# Nanobody design against a Burkholderiales DUF1311 protein

Target, a DUF1311 domain-containing protein or one domain of it: MRHLFGFCAAIAILAVSRPAHALDCGALTKDDEILACVGDQLADADRELNATYVKLRANTSKESLELLTKAQRLWMSLRDADCEVEAGNYRGGSAYNSIYVACQRDKTRQRTLELKHFSQWPRR

Starting binder, a 118-residue nanobody (VHH): QVQLQESGGGLVQPGGSLRLSCAASGSTSDIWATGWYRQVPGKERELVATIFRNGVTFFADSARGRFTISRGNAKNTVYLQMNNLKPEDTAVYYCWSRTFEDPEYETWGQGTQVTVSS

The site was a helical surface of the target, with a hydrophobic patch around Leu35, Leu42, Tyr100 and Val101 and a more polar stretch that included Asp46, Asn50, Arg73, Met76, Arg79 and Asp80. The nanobody's CDR2 lay over the patch, while CDR1 and CDR3 faced the polar stretch. Residues are numbered sequentially along each chain, without an antibody numbering scheme.

All structures and effects here were computed, and none was confirmed by experiment. Each trial was compared with the working design, the best binder up to that point.

Trial 1. N54Q/R98W was predicted to be highly damaging and was discarded. In the starting binder, Asn54 of CDR2 hydrogen-bonded to the target's Glu84. Arg98 of CDR3 formed a salt bridge with the target's Asp46, hydrogen-bonded to Asn50 and rested against Met76. The variant could not be placed reliably on the target. Exchanging a positive charge for a bulky, neutral ring beside Asp46 was a plausible cause, but the two substitutions were not separated.

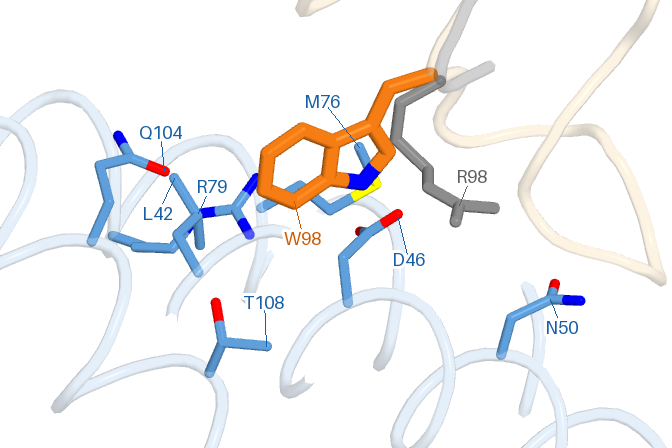
R98W laid onto the earlier design's pose near target Asp46, Asn50 and Met76, with the old side chain gray, the new one orange and target residues blue. These views use one predicted model apiece and draw its polar contacts as dashes; some don't hold up in repeat predictions, and the text doesn't count them.

Trial 2. W32S was predicted to boost binding greatly and became the working design. The CDR1 tryptophan had pressed against the target's Met76 and Arg79, whereas serine only grazed these residues and Asp80. Elsewhere, binder Thr57 lost a backbone hydrogen bond to target Asn97, and binder Glu106 no longer sat near the like-charged target Asp46. A gain with less contact suggested that the large ring had crowded this partly charged surface.

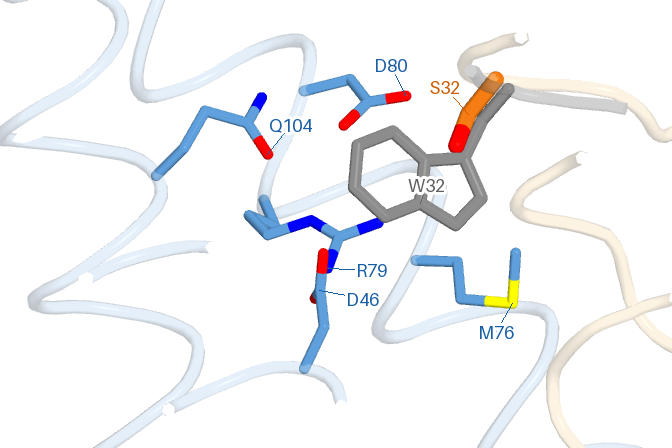
W32S beside target Met76, Arg79 and Asp80.

Trial 3. T57A/F100Y ranked better, and both substitutions were carried forward. Position 57 in CDR2 made only glancing contact with the target's Leu35 and Asn97, before and after. In CDR3, Phe100 had lain against the target's Tyr53, Thr69, Gln72, Arg73 and Met76. Tyrosine kept only Met76 of these but added a hydrogen bond to Asp80, a natural partner for a hydroxyl. Binder Phe52 lost its packing on target Leu42. Neither substitution could be credited alone.

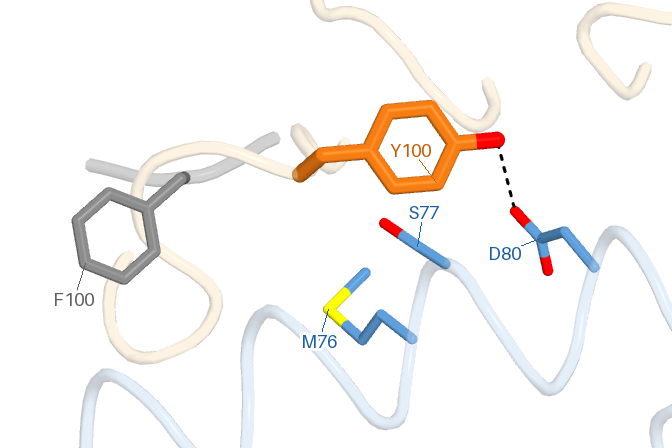
F100Y near target Met76, Ser77 and Asp80, with the old binder laid onto the new pose.

Trial 4. With S32W, predicted affinity fell steeply, so serine stayed. The restored CDR1 tryptophan turned light contact into packing on the target's Met76 and Arg79 and a hydrogen bond to Asp80. In CDR2, Phe52 regained target Leu42, while Asn54 lost its packing on target Glu84. Together with trial 2, this indicated that tryptophan was a poor fit even when it made attractive-looking contacts.

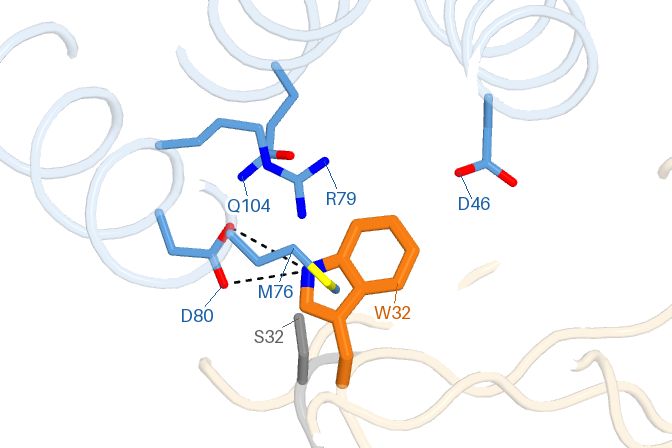
S32W beside target Met76, Arg79 and Asp80.

Trial 5. The predicted effect of Y105G was positive, and it joined the working design. This CDR3 tyrosine had been well packed in the starting binder but by now had no consistent contact. Glycine just brushed the target's Asn50 and Tyr53. Binder Ser32 gained packing on target Met76 and a hydrogen bond to Arg79, and binder Phe52 settled onto target Leu42. Two contacts went: binder Leu47 with target Ala43, and binder Tyr100 with target Asp80. Removing an idle ring and freeing the backbone may have let the loops seat better.

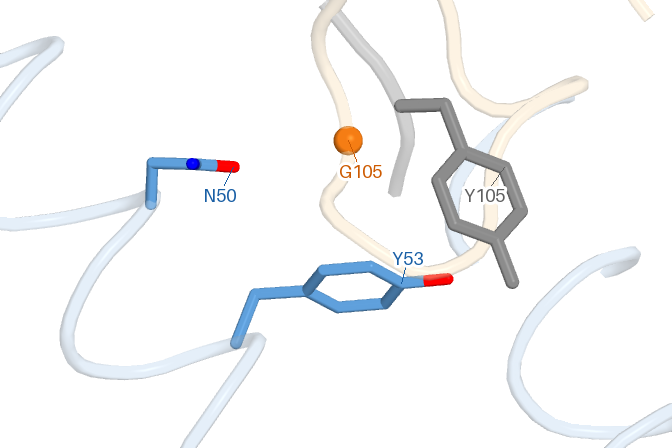
Y105G near target Asn50 and Tyr53.

Trial 6. F52S ranked far worse and was dropped. Phe52 of CDR2 had nestled against the target's Leu42, Tyr100 and Gln104, and with serine there was no dependable model of the complex. A small polar side chain probably could not fill this largely hydrophobic spot, suggesting that the ring served as an anchor.

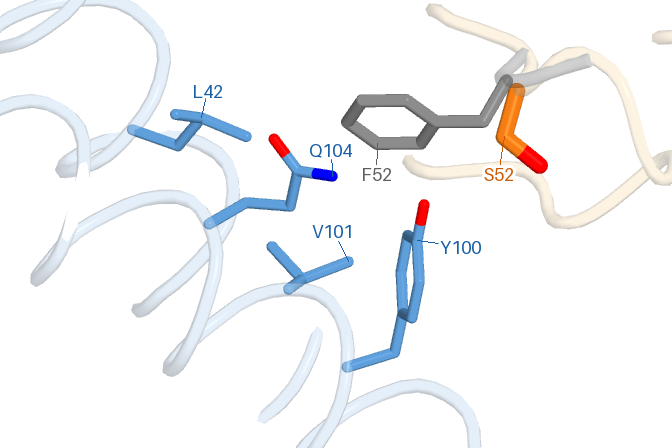
F52S laid onto the earlier design's pose among target Leu42, Tyr100, Val101 and Gln104.

Trial 7. F58Q was predicted to diminish binding sharply and was not kept. The CDR2 phenylalanine had covered the target's Leu35, Gly39, Leu42 and Val101. Glutamine retained only Leu35, although binder Phe52 picked up Val101. Gly39, having no side chain, left room on the helix for a broad, flat ring, and a flexible polar amide apparently covered that surface poorly.

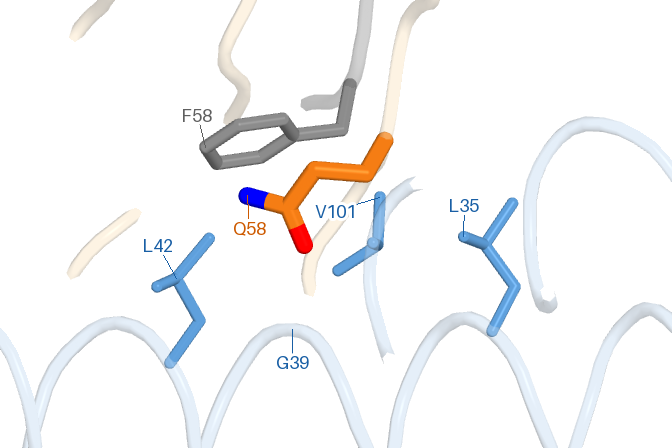
F58Q over target Leu35, Gly39, Leu42 and Val101.

Trial 8. N54S/P103R had a large negative predicted effect and was set aside. In CDR2, Ser54 lay against the target's Glu84 and Tyr100 just as asparagine had. In CDR3, Pro103 had made a backbone hydrogen bond to target Arg57, whereas arginine only skimmed Val54 and Arg57. Binder Tyr100 also lost its hydrogen bond to target Gln72. Giving up proline's rigidity and bringing a positive charge near Arg57 could both have hurt, but a role for N54S was not excluded.

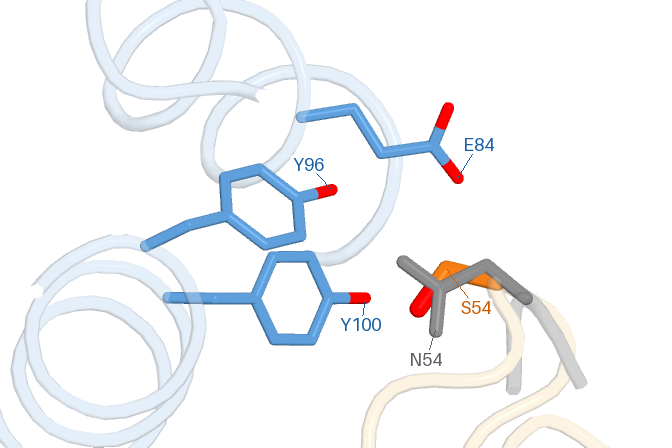
N54S near target Glu84, Tyr96 and Tyr100.

Trial 9. S32Y was predicted to be very damaging, and the working design kept its serine. That CDR1 residue sat against the target's Met76 and hydrogen-bonded to Arg79 and Asp80. Tyrosine packed on Met76 and Arg79 but made neither bond, and the binder shifted. Its Asp30 lost a salt bridge to target Arg73, its Arg98 lost packing on target Asn50, and its Tyr100 moved from target Tyr53 to Ser77 and Asp80. Like tryptophan, tyrosine seemed too large here.

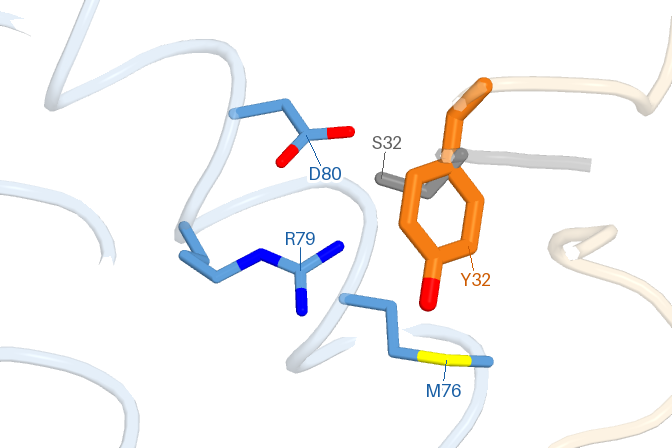
S32Y beside target Met76, Arg79 and Asp80.

Trial 10. F59I/E106D ranked much worse and was discarded. Position 59 in CDR2 scarcely reached the target's Ala36 with either side chain. In CDR3, Glu106 had only grazed target Asn50, but Asp106 lay near the like-charged target Asp46. Binder Arg98 also came close to target Arg79, while CDR1 lost its salt bridge to Arg73 and its Ser32 contacts with Met76 and Arg79. Charge repulsion may have contributed, though neither substitution was tested alone.

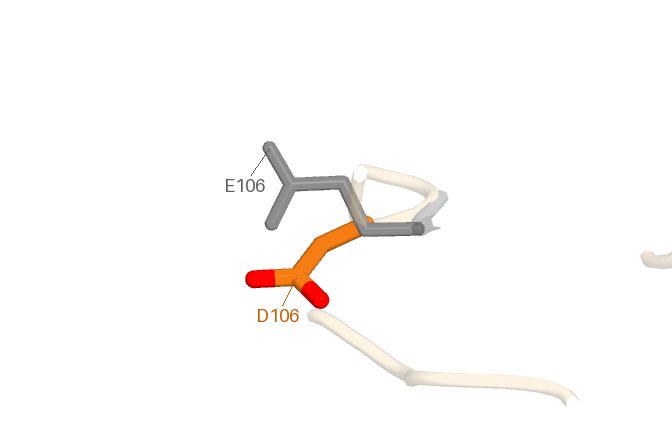
E106D with the old binder laid onto the new pose and no target residue near enough to draw.

Trial 11. Y100P was predicted to be tolerated, ranking about the same, and the working design was unchanged. The CDR3 tyrosine packed against the target's Tyr53, Gln72, Arg73 and Met76 and hydrogen-bonded to Gln72. Proline kept this packing except on Arg73 and made backbone hydrogen bonds to Tyr53 and Arg57. Binder Glu101 gained a backbone bond to target Arg57 as binder Pro103 lost its own, and binder Ser32 no longer packed on target Met76. The new backbone contacts may have offset the missing aromatic ring.

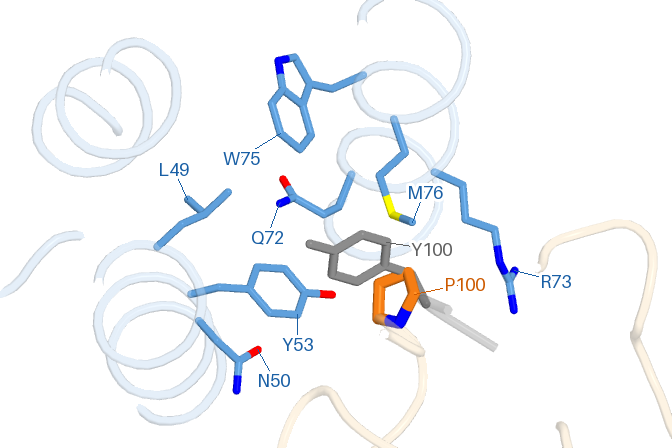
Y100P among target Tyr53, Gln72, Arg73 and Met76.

Trial 12. Predicted affinity fell heavily with R98H/E104N, which was rejected. In CDR3, histidine replaced arginine's salt bridge to the target's Asp46 with a hydrogen bond, and it touched Met76 instead of Asn50. Asn104 preserved glutamate's backbone bond to target Asn50 and added packing on Val54. Binder Tyr100 lost its hold on target Tyr53 and Gln72. A shorter, mostly neutral histidine was probably a weaker partner for Asp46, in line with trial 1, although Arg98 was never changed alone.

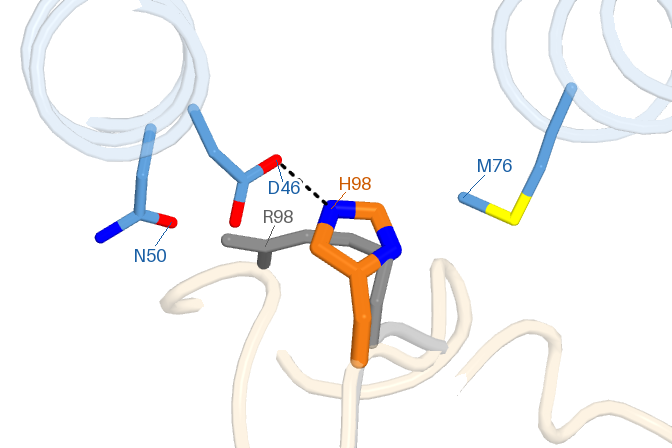
R98H near target Asp46, Asn50 and Met76.

Trial 13. Y100L was predicted to diminish binding and was not retained. In CDR3, leucine packed against the same target residues as tyrosine, but exchanged the hydrogen bond to Gln72 for a backbone bond to Tyr53. Binder Pro103 lost its bond to target Arg57, and binder Asn54 its packing on target Tyr100. Proline had also lacked the Gln72 bond, so that loss alone did not explain the result. One possible reason was that the proline variant made new bonds to Arg57.

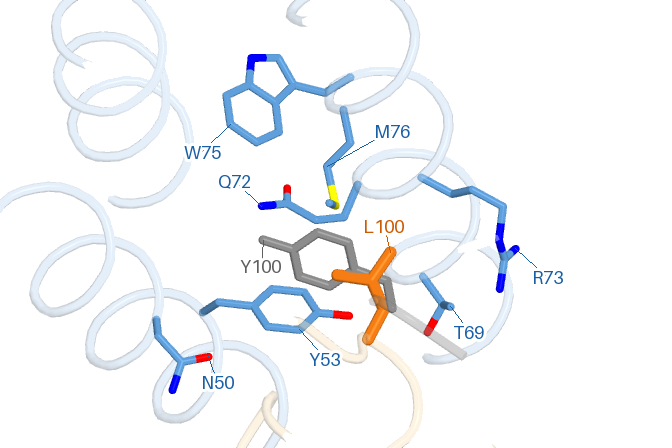
Y100L among target Tyr53, Gln72, Arg73 and Met76.

Trial 14. F58I was predicted to be severely damaging, leaving phenylalanine in place. In CDR2, isoleucine still touched the target's Gly39 and Val101 but missed Leu35 and Leu42. The binder shifted, and although its Asn54 gained a hydrogen bond to target Tyr96, CDR1 lost contacts with Arg73, Met76 and Arg79. Since glutamine had also fared badly, the patch appeared to need the breadth of a ring as well as hydrophobicity.

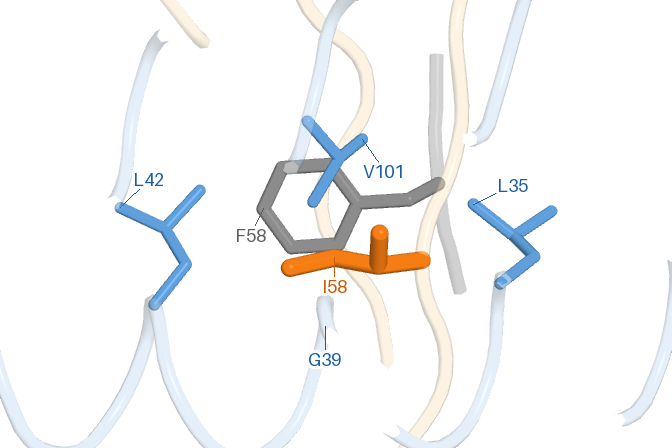
F58I over target Leu35, Gly39, Leu42 and Val101.

Trial 15. The predicted effect of S32Y/P103N was strongly negative, and neither substitution was kept. Tyr32 in CDR1 touched the target's Met76 without serine's hydrogen bonds to Arg79 and Asp80. Asn103 in CDR3 lacked proline's backbone bond to target Arg57. Binder Tyr100 and Glu101 both let go of target Arg73, and the backbone bond to target Asn50 passed from binder Glu104 to Gly105. S32Y alone had already caused a large drop, so the cost of P103N remained unclear.

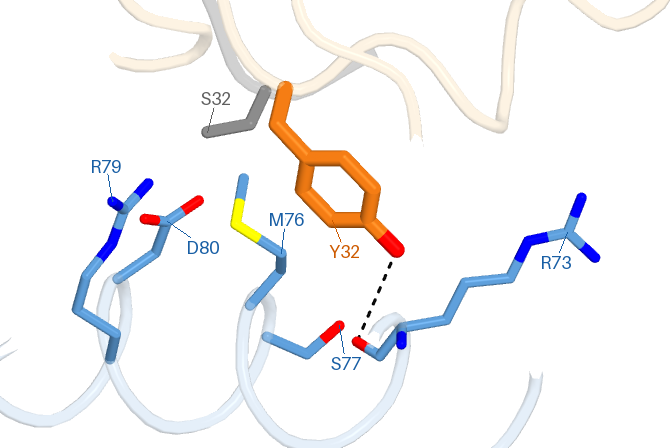
S32Y near target Arg73, Met76, Arg79 and Asp80.

Trial 16. D30V ranked worse and was dropped. Asp30 in CDR1 had formed a salt bridge with the target's Arg73, while valine found no lasting partner. Binder Tyr100 also stopped packing on Arg73, and binder Pro103 lost its bond to target Arg57. The aspartate may have both balanced the charge of Arg73 and held it in place for CDR3.

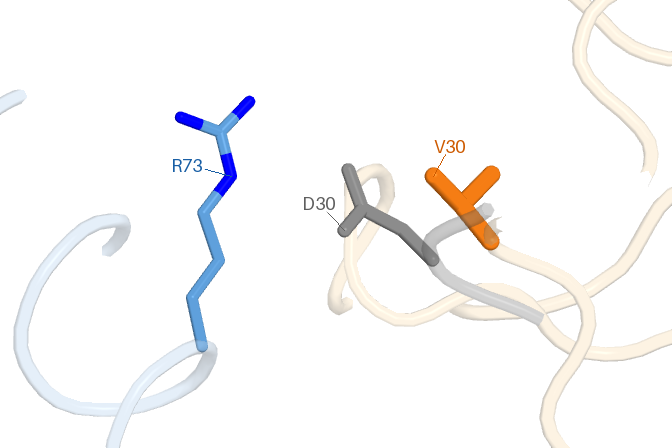
D30V near target Arg73.

Trial 17. D30A lowered predicted affinity and was not adopted. The CDR1 alanine gave up the salt bridge to the target's Arg73 and only brushed Met76. Binder Tyr100 again lost its packing on Arg73, and binder Ser32 lost its hydrogen bond to target Asp80. With two neutral side chains of different size both ranking worse, the missing charge was the likeliest cause.

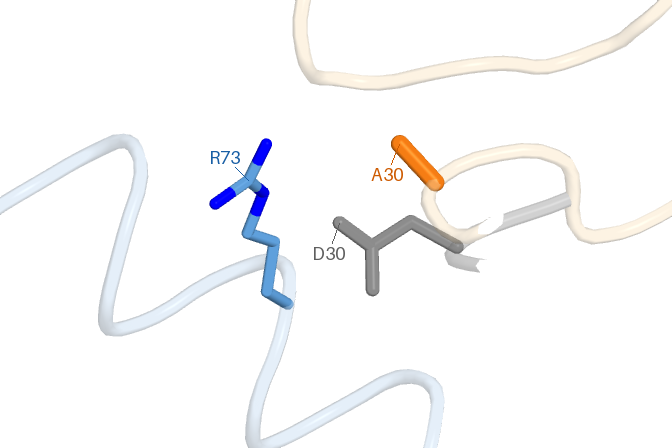
D30A near target Arg73.

The best design overall came from trial 5 and carried W32S/T57A/F100Y/Y105G. It ranked far better than the starting binder, and its interface was predicted with confidence.

Final sequence: QVQLQESGGGLVQPGGSLRLSCAASGSTSDISATGWYRQVPGKERELVATIFRNGVAFFADSARGRFTISRGNAKNTVYLQMNNLKPEDTAVYYCWSRTYEDPEGETWGQGTQVTVSS

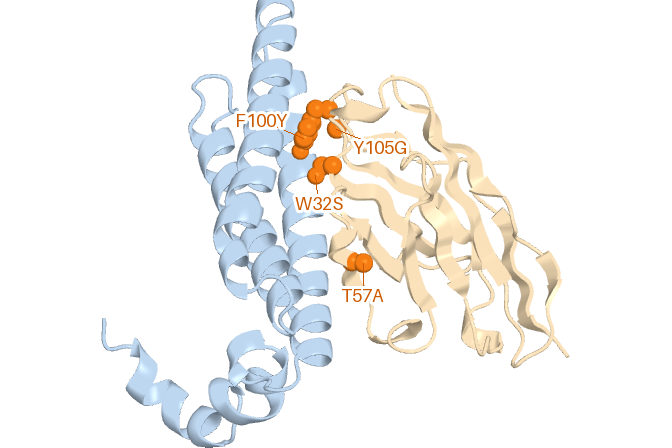
The whole final complex, with the target pale blue, the binder pale orange and the side chains that differ from the start as orange spheres.

For this target, the predictions favored aromatic CDR2 anchors on the hydrophobic patch: Phe52 against the target's Leu42, Tyr100 and Gln104, and Phe58 across Leu35, Gly39, Leu42 and Val101. In CDR1, they favored an acid at position 30 facing target Arg73 and a small polar residue at 32, where serine could hydrogen-bond to target Arg79 and Asp80.

In CDR3, tyrosine or proline at 100 suited the surface around target Tyr53, Gln72 and Met76, and glycine was preferred to tyrosine at 105. Keeping Arg98 opposite target Asp46 and Pro103 beside target Arg57 also looked favorable, though that evidence came only from paired substitutions. The predictions argued against large rings at binder position 32, smaller side chains at 52 or 58, a neutral residue at 30, leucine at 100 and, less certainly, an acid close to the target's Asp46.